The target in this case was ribosomal protein S8 from Alveolata, in a sequence that may be only one domain of it.

Target sequence: MQHACEMVVALLRTKALEQRTVYTPLSVQILDLLTREGYIRGFRVEGIKIRILLKQYQGAPVIRNVRVVSKPSRDIWLLPHELKHRTRFNTGLWIMQTPVGVISHRDCIEMGVGGKVLFAVNNGYQHWC

Starting antibody Fv, heavy then light variable domain, each numbered sequentially from its first residue: VH: EVQLVESGGGLVQPGGSLRLSCAASGLTISDKPMRWVRQAPGKGLEWVSLIVSRDRTFYADSVKGRFIISRHNSKNILYLQMNSLRAEDTAVYFCARLHEWFDMDVWGQGTAVTVSA VL: DIQLTQSPSFLSASVGDRVTITCRASQGIYHFFAWYQQKPGRAPKLLIYAADRLHSGVPSRFSGSGSGTVFTLTISSLQPEDFATYYCQQASGGSVTFGQGTKLEIK

Modelled complex:
Amino acid sequence: MQHACEMVVALLRTKALEQRTVYTPLSVQILDLLTREGYIRGFRVEGIKIRILLKQYQGAPVIRNVRVVSKPSRDIWLLPHELKHRTRFNTGLWIMQTPVGVISHRDCIEMGVGGKVLFAVNNGYQHWC
Amino acid sequence: EVQLVESGGGLVQPGGSLRLSCAASGLTISDKPMRWVRQAPGKGLEWVSLIVSRDRTFYADSVKGRFIISRHNSKNILYLQMNSLRAEDTAVYFCARLHEWFDMDVWGQGTAVTVSA
Amino acid sequence: DIQLTQSPSFLSASVGDRVTITCRASQGIYHFFAWYQQKPGRAPKLLIYAADRLHSGVPSRFSGSGSGTVFTLTISSLQPEDFATYYCQQASGGSVTFGQGTKLEIK
């Protein structure tokens, strides 16, 4: 979890088109979801390292905001109904940890399953009312 | 009324194949996580397989490479193709629906599979 | 993988007794924890989900508690129909682990 937090926060700070991080199973799952959702171009596992191919739009990183939701002192677990209610006006991505891997809040809602909320990411549009 | 009904069990020789079916009524299974669980005679429960979506399937190590979970969208039927069967695969096989915390809230009655020479 | 160990494996008790079954995990686990009841020749029946939530239609004498590595199922006043085998279950990584079961006999 701590490594995953550092990895995701570092994606905000870089202006490069690539970034390297240490391999963990959780990191791969998060990067796979970010790729599917269009927040990064992709990634490649290279031994004990991961090479992340970053994505920009109009000269700025696609990932503009990251919020760490579950903390070591407090985990946030939500049911599909609670997720639907809390994200009804949200265009970003809530990253959910479940027994079947890291999936989006939308996947959880569609499948009818709950999970632990790890992160919320967006491209800046979430600031509108 | 929600109901799951398994079929396709029977007696088979080692190395043989069977396909189990789980017909659902009162629920649509095409978008929902579904699981196969088995129970050998006089033994406890053992998970076998899970299907979350078309491209996301999971298997217990003991059956990986031999069993294939699938479903038919329009017929509302879950399948378990069992190949290269072994004596240790002898069990009653249940299908079950996953609920909101990956608990299994609806179970079928089970179908018996016996693998013996 | 996470191993689940139930204790006791076998329990004999009288109608009206308070019964507790314990499930210990080899590592800390999340809210994906459930208890099932199974009678001979029947499919398992969900009792408790999310560690401590009572499934619809299950009598209020059943309760679940615990977190981390230790979870308990309690029957506050045992009834004749509670004769069964009880299983704990956790889910992670696309797999599930069941405890070995606790056989509960009345009397």

The structures and the binding outcomes described here were all computed; none was measured in the laboratory.

Our calculations indicated that heavy F102R/light F32W strongly disfavored complex formation with the target, compared with the template (the best design so far, here the starting antibody). Heavy Phe102, in CDR-H3, had lain against target Thr98, Pro99, Val100 and Val113, while light Phe32, in CDR-L1, had covered target Trp77 and Pro99. The variant gave no reliable model of the complex, so its new contacts could not be read. A charged arginine in place of an aromatic ring on this largely nonpolar surface is a plausible cause, but the mutations were not separated. The template stayed.

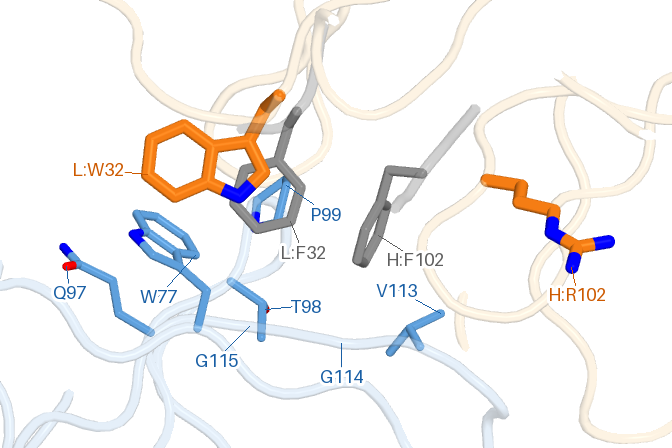
Heavy F102R and light F32W laid onto the earlier design's pose, with the old side chains in gray, the new ones in orange and target residues including Trp77, Pro99 and Val113 in blue. Each close-up shows one of several predicted models, with close polar atoms joined by dashes; a bond that most other predictions lack is treated as absent in the text.

Summary for heavy P33W/heavy F102R: a large predicted setback. Heavy Pro33, in CDR-H1, had rested on target Met111, and heavy Phe102 had its contacts with Thr98, Pro99, Val100 and Val113. Again no trustworthy complex was modelled. The arginine may have suited the nonpolar site poorly, as before, which leaves Trp33 without a fair test of its own. The template was unchanged.

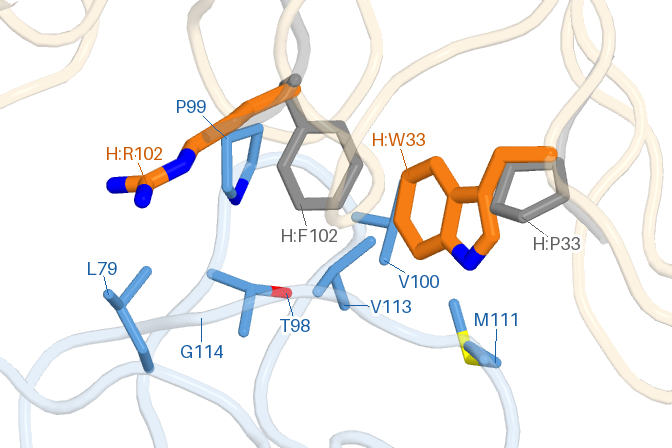
Heavy P33W and heavy F102R laid onto the earlier design's pose, near target Met111, Pro99, Val100 and Val113.

Heavy S53N/light G93E made predicted binding stronger, by a clear margin. Heavy residue 53, in CDR-H2, had no lasting target contact either as serine or as asparagine. Light residue 93, in CDR-L3, had only grazed target Pro99 as glycine; as glutamate it formed a hydrogen bond to target Gln29. Heavy Val52 lost its contact with Val100. The new polar contact may have helped, since glycine has no side chain to offer one, but the mutations were made together. This design became the template.

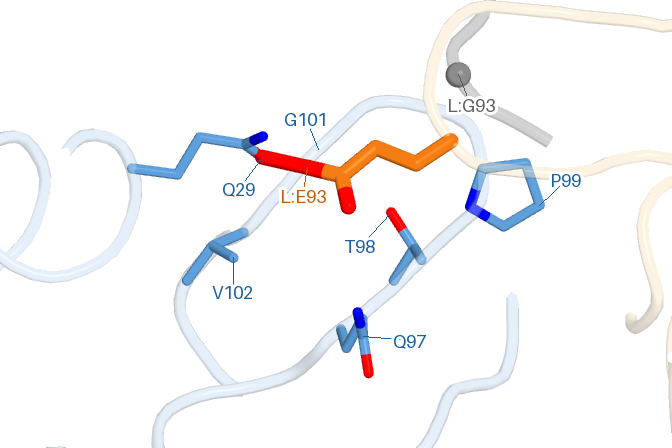
Light G93E in CDR-L3, with target residues including Gln29 and Pro99.

The effect of heavy V52A/heavy R56Y/heavy F102L on predicted binding was severely detrimental. In the template, the CDR-H2 residues Val52 and Arg56 had respectively touched target Met111 and formed a salt bridge with target Asp107, while Phe102 held its nonpolar patch. No dependable pose emerged for the variant. All three replacements gave up something, whether bulk, positive charge or an aromatic ring, and the result cannot be assigned to any one of them. The template was kept.

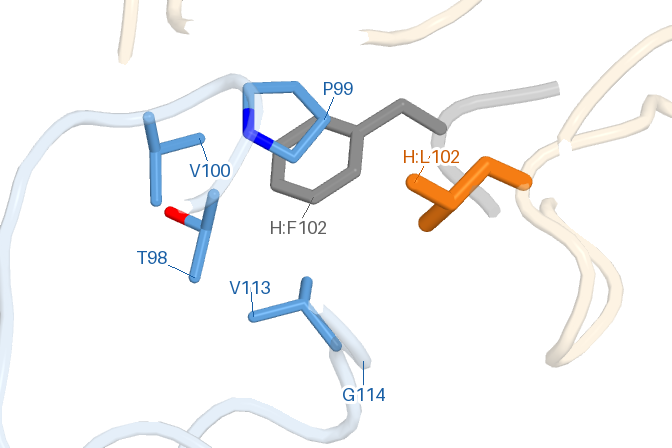
Heavy F102L in CDR-H3, with target residues including Pro99, Val100 and Val113.

With the template as the baseline, heavy R56Y/heavy F58W/heavy F102L greatly lowered predicted affinity for the target. This time the contacts could be read. Tyr56 exchanged the salt bridge with Asp107 for contact with Met111, and Trp58, also in CDR-H2, still covered Val100 as Phe58 had. Leu102 kept Pro99 and Val113 but lost Thr98 and Val100. Heavy Trp101 gained contact with Gly115, while heavy Pro33 came away from Met111. Leucine's smaller, non-aromatic side chain probably covered less of the surface, though the other changes may have contributed. The template remained in place.

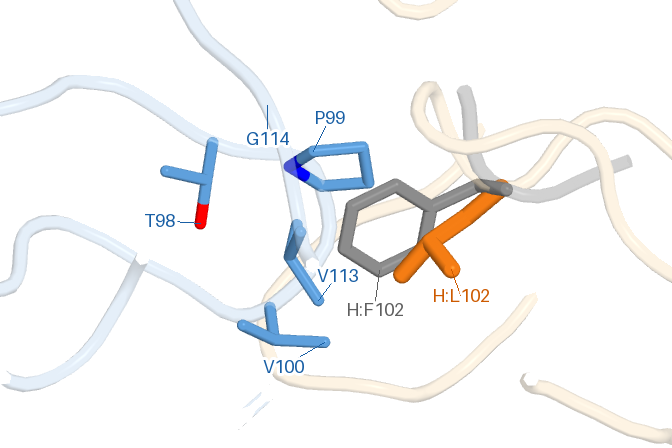
Heavy F102L beside target residues including Thr98, Pro99, Val100 and Val113.

Our calculations indicated that heavy H99N/heavy F102L disfavored complex formation with the target, plainly but less drastically. His99, in CDR-H3, had made only glancing contact with target Gly112 and Val113, and Asn99 made none that lasted. Leu102 again kept Pro99 and Val113 without Thr98 or Val100. Heavy Arg56 gained a salt bridge with Glu110 and contact with Met111, and heavy Trp101 reached Gly115, but heavy Pro33 lost Met111 and light Tyr30 lost Trp77. The reduced nonpolar coverage probably outweighed the added salt bridge. The template stood.

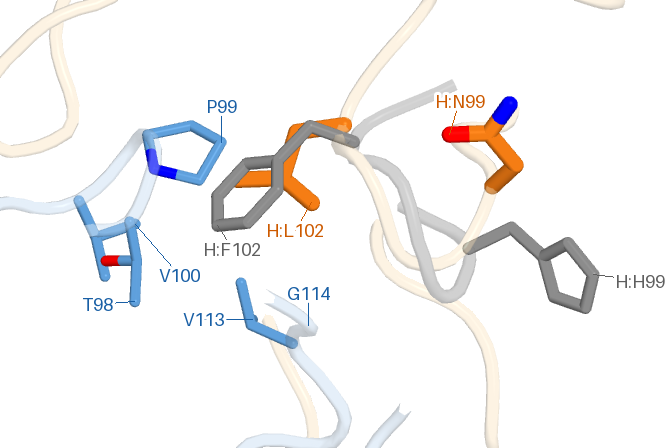
Heavy H99N and heavy F102L, with target residues including Pro99, Val100 and Val113.

Summary for heavy D31N/light A91D/light S92G: a large predicted improvement. Heavy Asp31, in CDR-H1, had brushed target Glu110 and Met111; Asn31 settled against Glu110. In CDR-L3, residue 91 touched Pro99 as alanine and as aspartate alike, and residue 92 stayed at the margin of Pro99. Removing a negative charge near Glu110 may have eased repulsion, but the contacts do not show what the light-chain mutations contributed. This design became the new template.

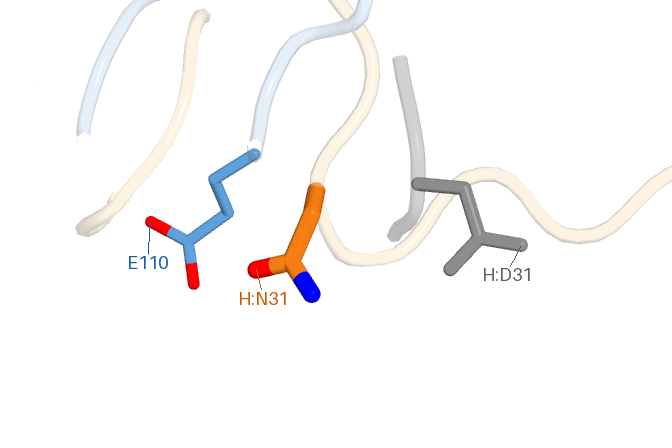
Heavy D31N beside target Glu110, with the old binder laid onto the new pose.

Heavy P33L/heavy E100I/light Y30S made predicted binding much weaker. Pro33 had lain on Met111. Glu100, in CDR-H3, had covered target Leu79 and Pro80 while its backbone hydrogen-bonded with the backbone of Gly114, and light Tyr30, in CDR-L1, had rested on Trp77. The model of the variant was too uncertain to show which of these contacts survived, so the loss cannot be traced to one mutation. The template was retained.

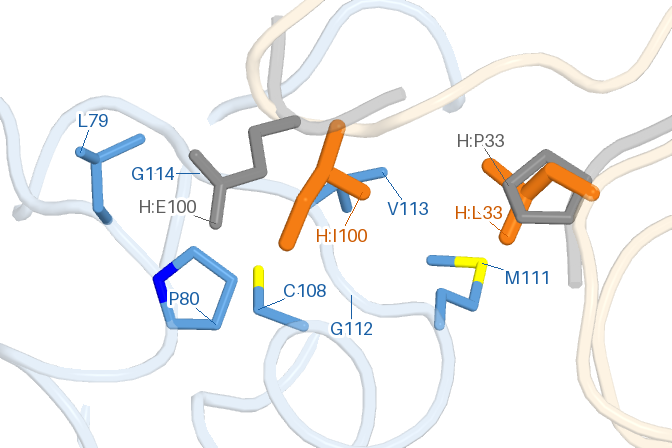
Heavy P33L and heavy E100I laid onto the earlier design's pose, with target residues including Leu79, Pro80, Met111 and Gly114.

The effect of heavy N53Y/heavy W101H on predicted binding was strongly detrimental. In this template, Asn53 hydrogen-bonded to target Asp107 and Glu110 and also lay against Glu110 and Met111. Tyr53 kept the bond to Asp107 and touched all three residues, but lost the bond to Glu110. Trp101, in CDR-H3, had covered Trp77, Leu79 and Gly114; His101 held only Leu79. The smaller, more polar histidine probably left nonpolar surface uncovered, although Tyr53 was not tested apart from it. The template did not change.

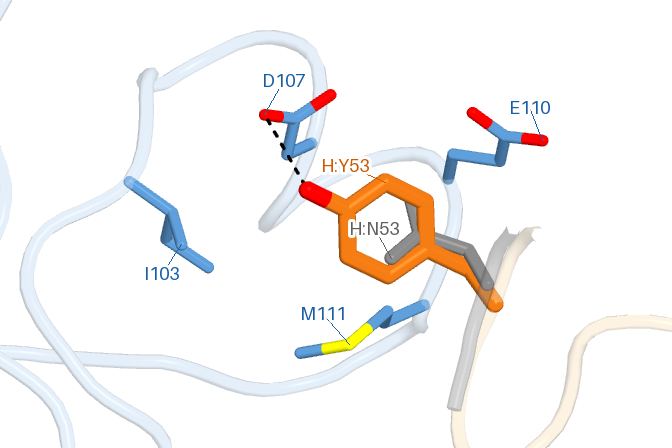
Heavy N53Y in CDR-H2, with target Ile103, Asp107, Glu110 and Met111.

With the template as the baseline, heavy L50F/heavy R56L lowered predicted affinity for the target by a clear but not extreme amount. Phe50, at the edge of CDR-H2, made firm contact with Val100, where Leu50 had made only a slight one. Leu56 lost the light contacts that Arg56 had with Val100 and Ile103. The contacts alone do not explain the decline, because the gain looks at least as substantial as the loss. The template was carried on.

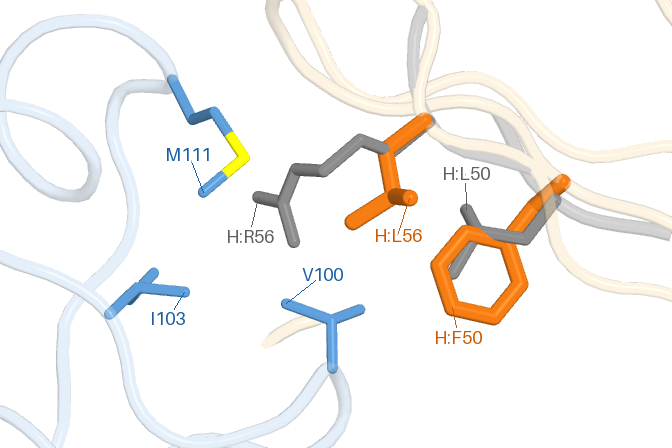
Heavy L50F and heavy R56L, with target Val100, Ile103 and Met111.

Our calculations indicated that heavy N53D/light F32G strongly disfavored complex formation with the target. Asn53 had bonded to Asp107 and Glu110, and light Phe32 had covered Trp77 and Pro99. No convincing arrangement of the complex was found. Aspartate would place a negative charge near two acidic target residues, and glycine would remove the aromatic side chain altogether; either change could plausibly have done harm. The template held.

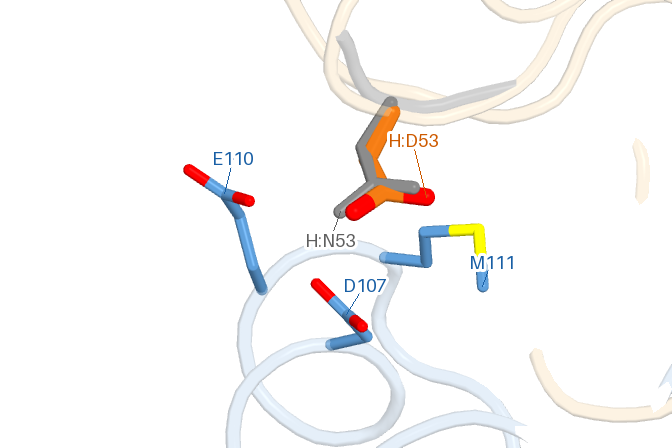
Heavy N53D laid onto the earlier design's pose, beside target Asp107, Glu110 and Met111.

Summary for light F32D/light G92Y: a large predicted setback. Phe32 had bridged Trp77 and Pro99, while Gly92 had merely skirted Pro99. The variant's placement on the target was unreliable. Putting a charged side chain where an aromatic ring had met nonpolar residues is a likely contributor, though the bulk added by Tyr92 could also have mattered. The template was left as it was.

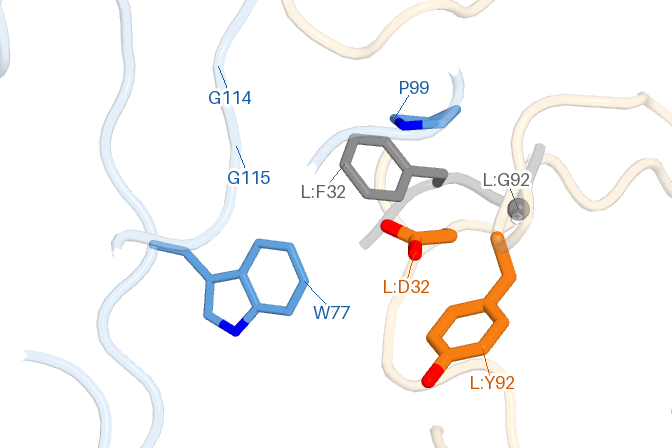
Light F32D and light G92Y laid onto the earlier design's pose, with target Trp77, Pro99, Gly114 and Gly115.

Heavy N31H/heavy P33L made predicted binding much weaker. His31 lost the contact Asn31 had made with Glu110, and Leu33 only skimmed Met111, Gly112 and Val113, where Pro33 had sat firmly on Met111. Heavy Lys32 lost its side-chain hydrogen bond to the backbone of Glu110, and heavy Asn53 its packing against that residue. Light Tyr30 gained a hydrogen bond to Gln97. The weakened nonpolar contact with Met111 offers one likely reason. The template was not replaced.

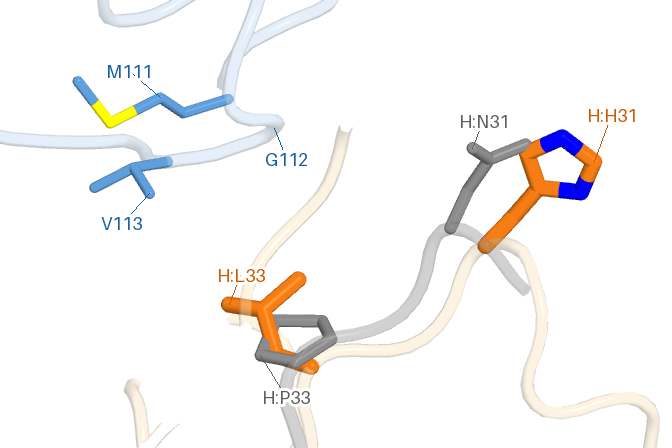
Heavy N31H and heavy P33L near target Met111, Gly112 and Val113, with the old binder laid onto the new pose.

The effect of heavy R56T/heavy F102W on predicted binding was neutral. Thr56 lost the slight contacts of Arg56 with Val100 and Ile103. Trp102 kept everything Phe102 had touched, added Met111, and formed a side-chain hydrogen bond to the backbone of Gly114. Heavy Arg54 gained a salt bridge with Glu110, while light Tyr30 lost Trp77. Tryptophan, like phenylalanine, is large and aromatic, which may be why the patch stayed covered. With no predicted gain, the template was retained.

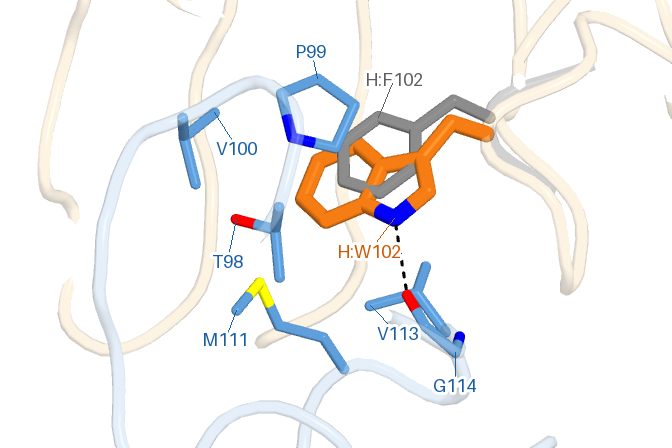
Heavy F102W in CDR-H3, with target residues including Pro99, Val100, Met111 and Gly114.

With the template as the baseline, heavy W101H/light D91A greatly lowered predicted affinity for the target. His101 again kept Leu79 but lost Trp77 and Gly114, whereas Ala91 still touched Pro99. Heavy Lys32 lost its bond to the backbone of Glu110, heavy Glu100 lost Leu79 and light Phe32 lost Pro99. Heavy Leu50 gained Val100, light Glu93 gained a salt bridge with Lys116, and heavy Arg56 came near the like charge of Arg36. Loss of tryptophan's broad nonpolar surface is the likelier cause, though restoring alanine at light 91 may have played a part. The template persisted.

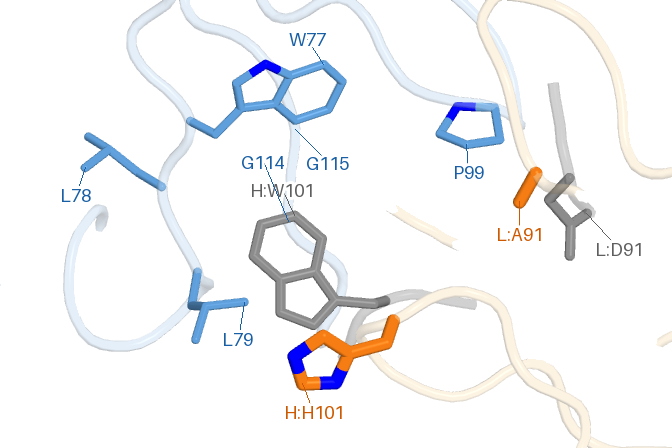
Heavy W101H and light D91A, with target residues including Trp77, Leu79, Pro99 and Gly114.

Our calculations indicated that heavy P33L/heavy W101H strongly disfavored complex formation with the target. Pro33 had contacted Met111, and Trp101 had spanned Trp77, Leu79 and Gly114. The predicted complex was too uncertain to interpret. Histidine's smaller and more polar side chain again offers a reasonable explanation, but Leu33 may have added to the damage. The template was kept.

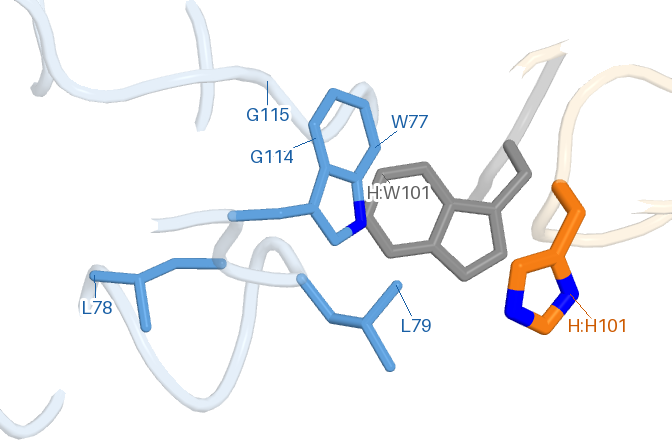
Heavy W101H in CDR-H3, with target Trp77, Leu78, Leu79, Gly114 and Gly115.

Summary for heavy P33F/light I29N: a clear predicted improvement. Phe33 covered Val100, Met111 and Val113, where Pro33 had reached only Met111. Light Asn29, in CDR-L1, came to graze Trp77, which Ile29 had not steadily touched. Heavy Val52 moved from Met111 to Val100, and heavy Asn53 packed against Ile103 and Asp107. Heavy Asn31 lost its contact with Glu110, and heavy Lys32 its bond to that residue's backbone. The larger aromatic side chain at heavy 33 probably improved nonpolar coverage, though Asn29 was not tested separately. This design replaced the template.

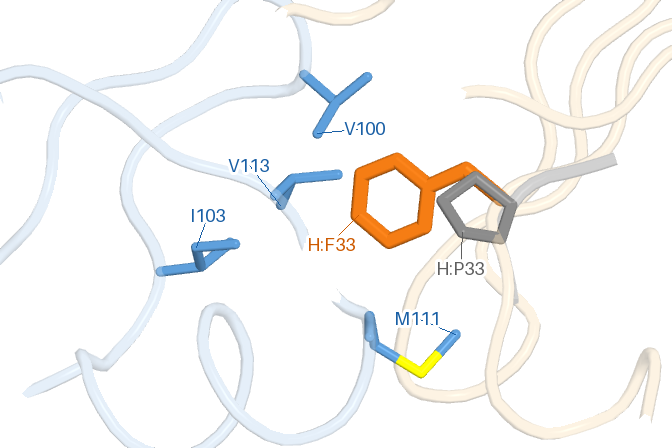
Heavy P33F in CDR-H1, with target Val100, Ile103, Met111 and Val113.

That last design was the best overall, with a predicted advantage over the starting antibody that was large. It carried heavy D31N/P33F/S53N and light I29N/A91D/S92G/G93E.

Final design, heavy then light variable domain: VH: EVQLVESGGGLVQPGGSLRLSCAASGLTISNKFMRWVRQAPGKGLEWVSLIVNRDRTFYADSVKGRFIISRHNSKNILYLQMNSLRAEDTAVYFCARLHEWFDMDVWGQGTAVTVSA VL: DIQLTQSPSFLSASVGDRVTITCRASQGNYHFFAWYQQKPGRAPKLLIYAADRLHSGVPSRFSGSGSGTVFTLTISSLQPEDFATYYCQQDGEGSVTFGQGTKLEIK

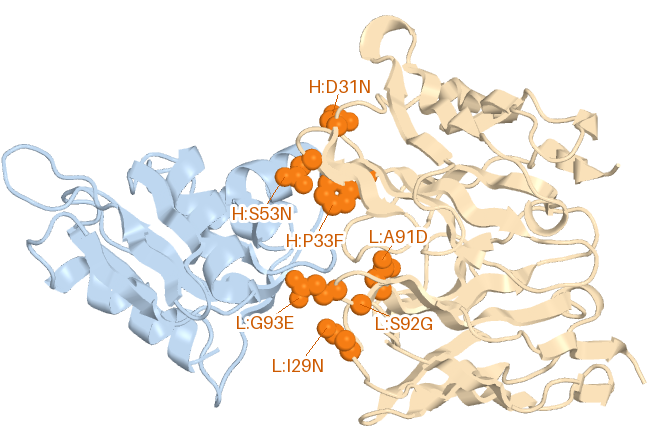
The whole final complex, with the target in pale blue, the binder in pale orange and the side chains that differ from the start shown as orange spheres.

Taken together, the predictions favor a binder that covers this target's nonpolar surface with large aromatic side chains. Heavy Trp101 spans Trp77, Leu79 and Gly114, and every combination that put histidine there fared far worse. Heavy 102 favors phenylalanine, with tryptophan apparently tolerated, over Thr98, Pro99, Val100 and Val113; leucine and arginine appeared only in losing combinations. Light Phe32 covers Trp77 and Pro99, and no combination that replaced it succeeded. At heavy 33, phenylalanine accompanied a gain and leucine only losses, while tryptophan was never tested without the arginine at 102.

Near Asp107 and Glu110, the predictions favor neutral polar or positively charged side chains. Asparagine at heavy 53 and the salt bridge from heavy Arg54 to Asp107 fit this setting, and added negative charge there is best avoided. Heavy Arg56 looks less critical, since threonine was tolerated alongside Trp102. At the light-chain edge, Glu93 offers a hydrogen bond to Gln29, and Asp91 belongs to the best design, though its own contribution is unresolved. The backbone hydrogen bonds from heavy Glu100 to Gly114 and from light Gly94 to Pro99 are also worth preserving. Because most mutations were tested in company, these preferences are firmest where the same replacement failed with different partners, as histidine did at heavy 101.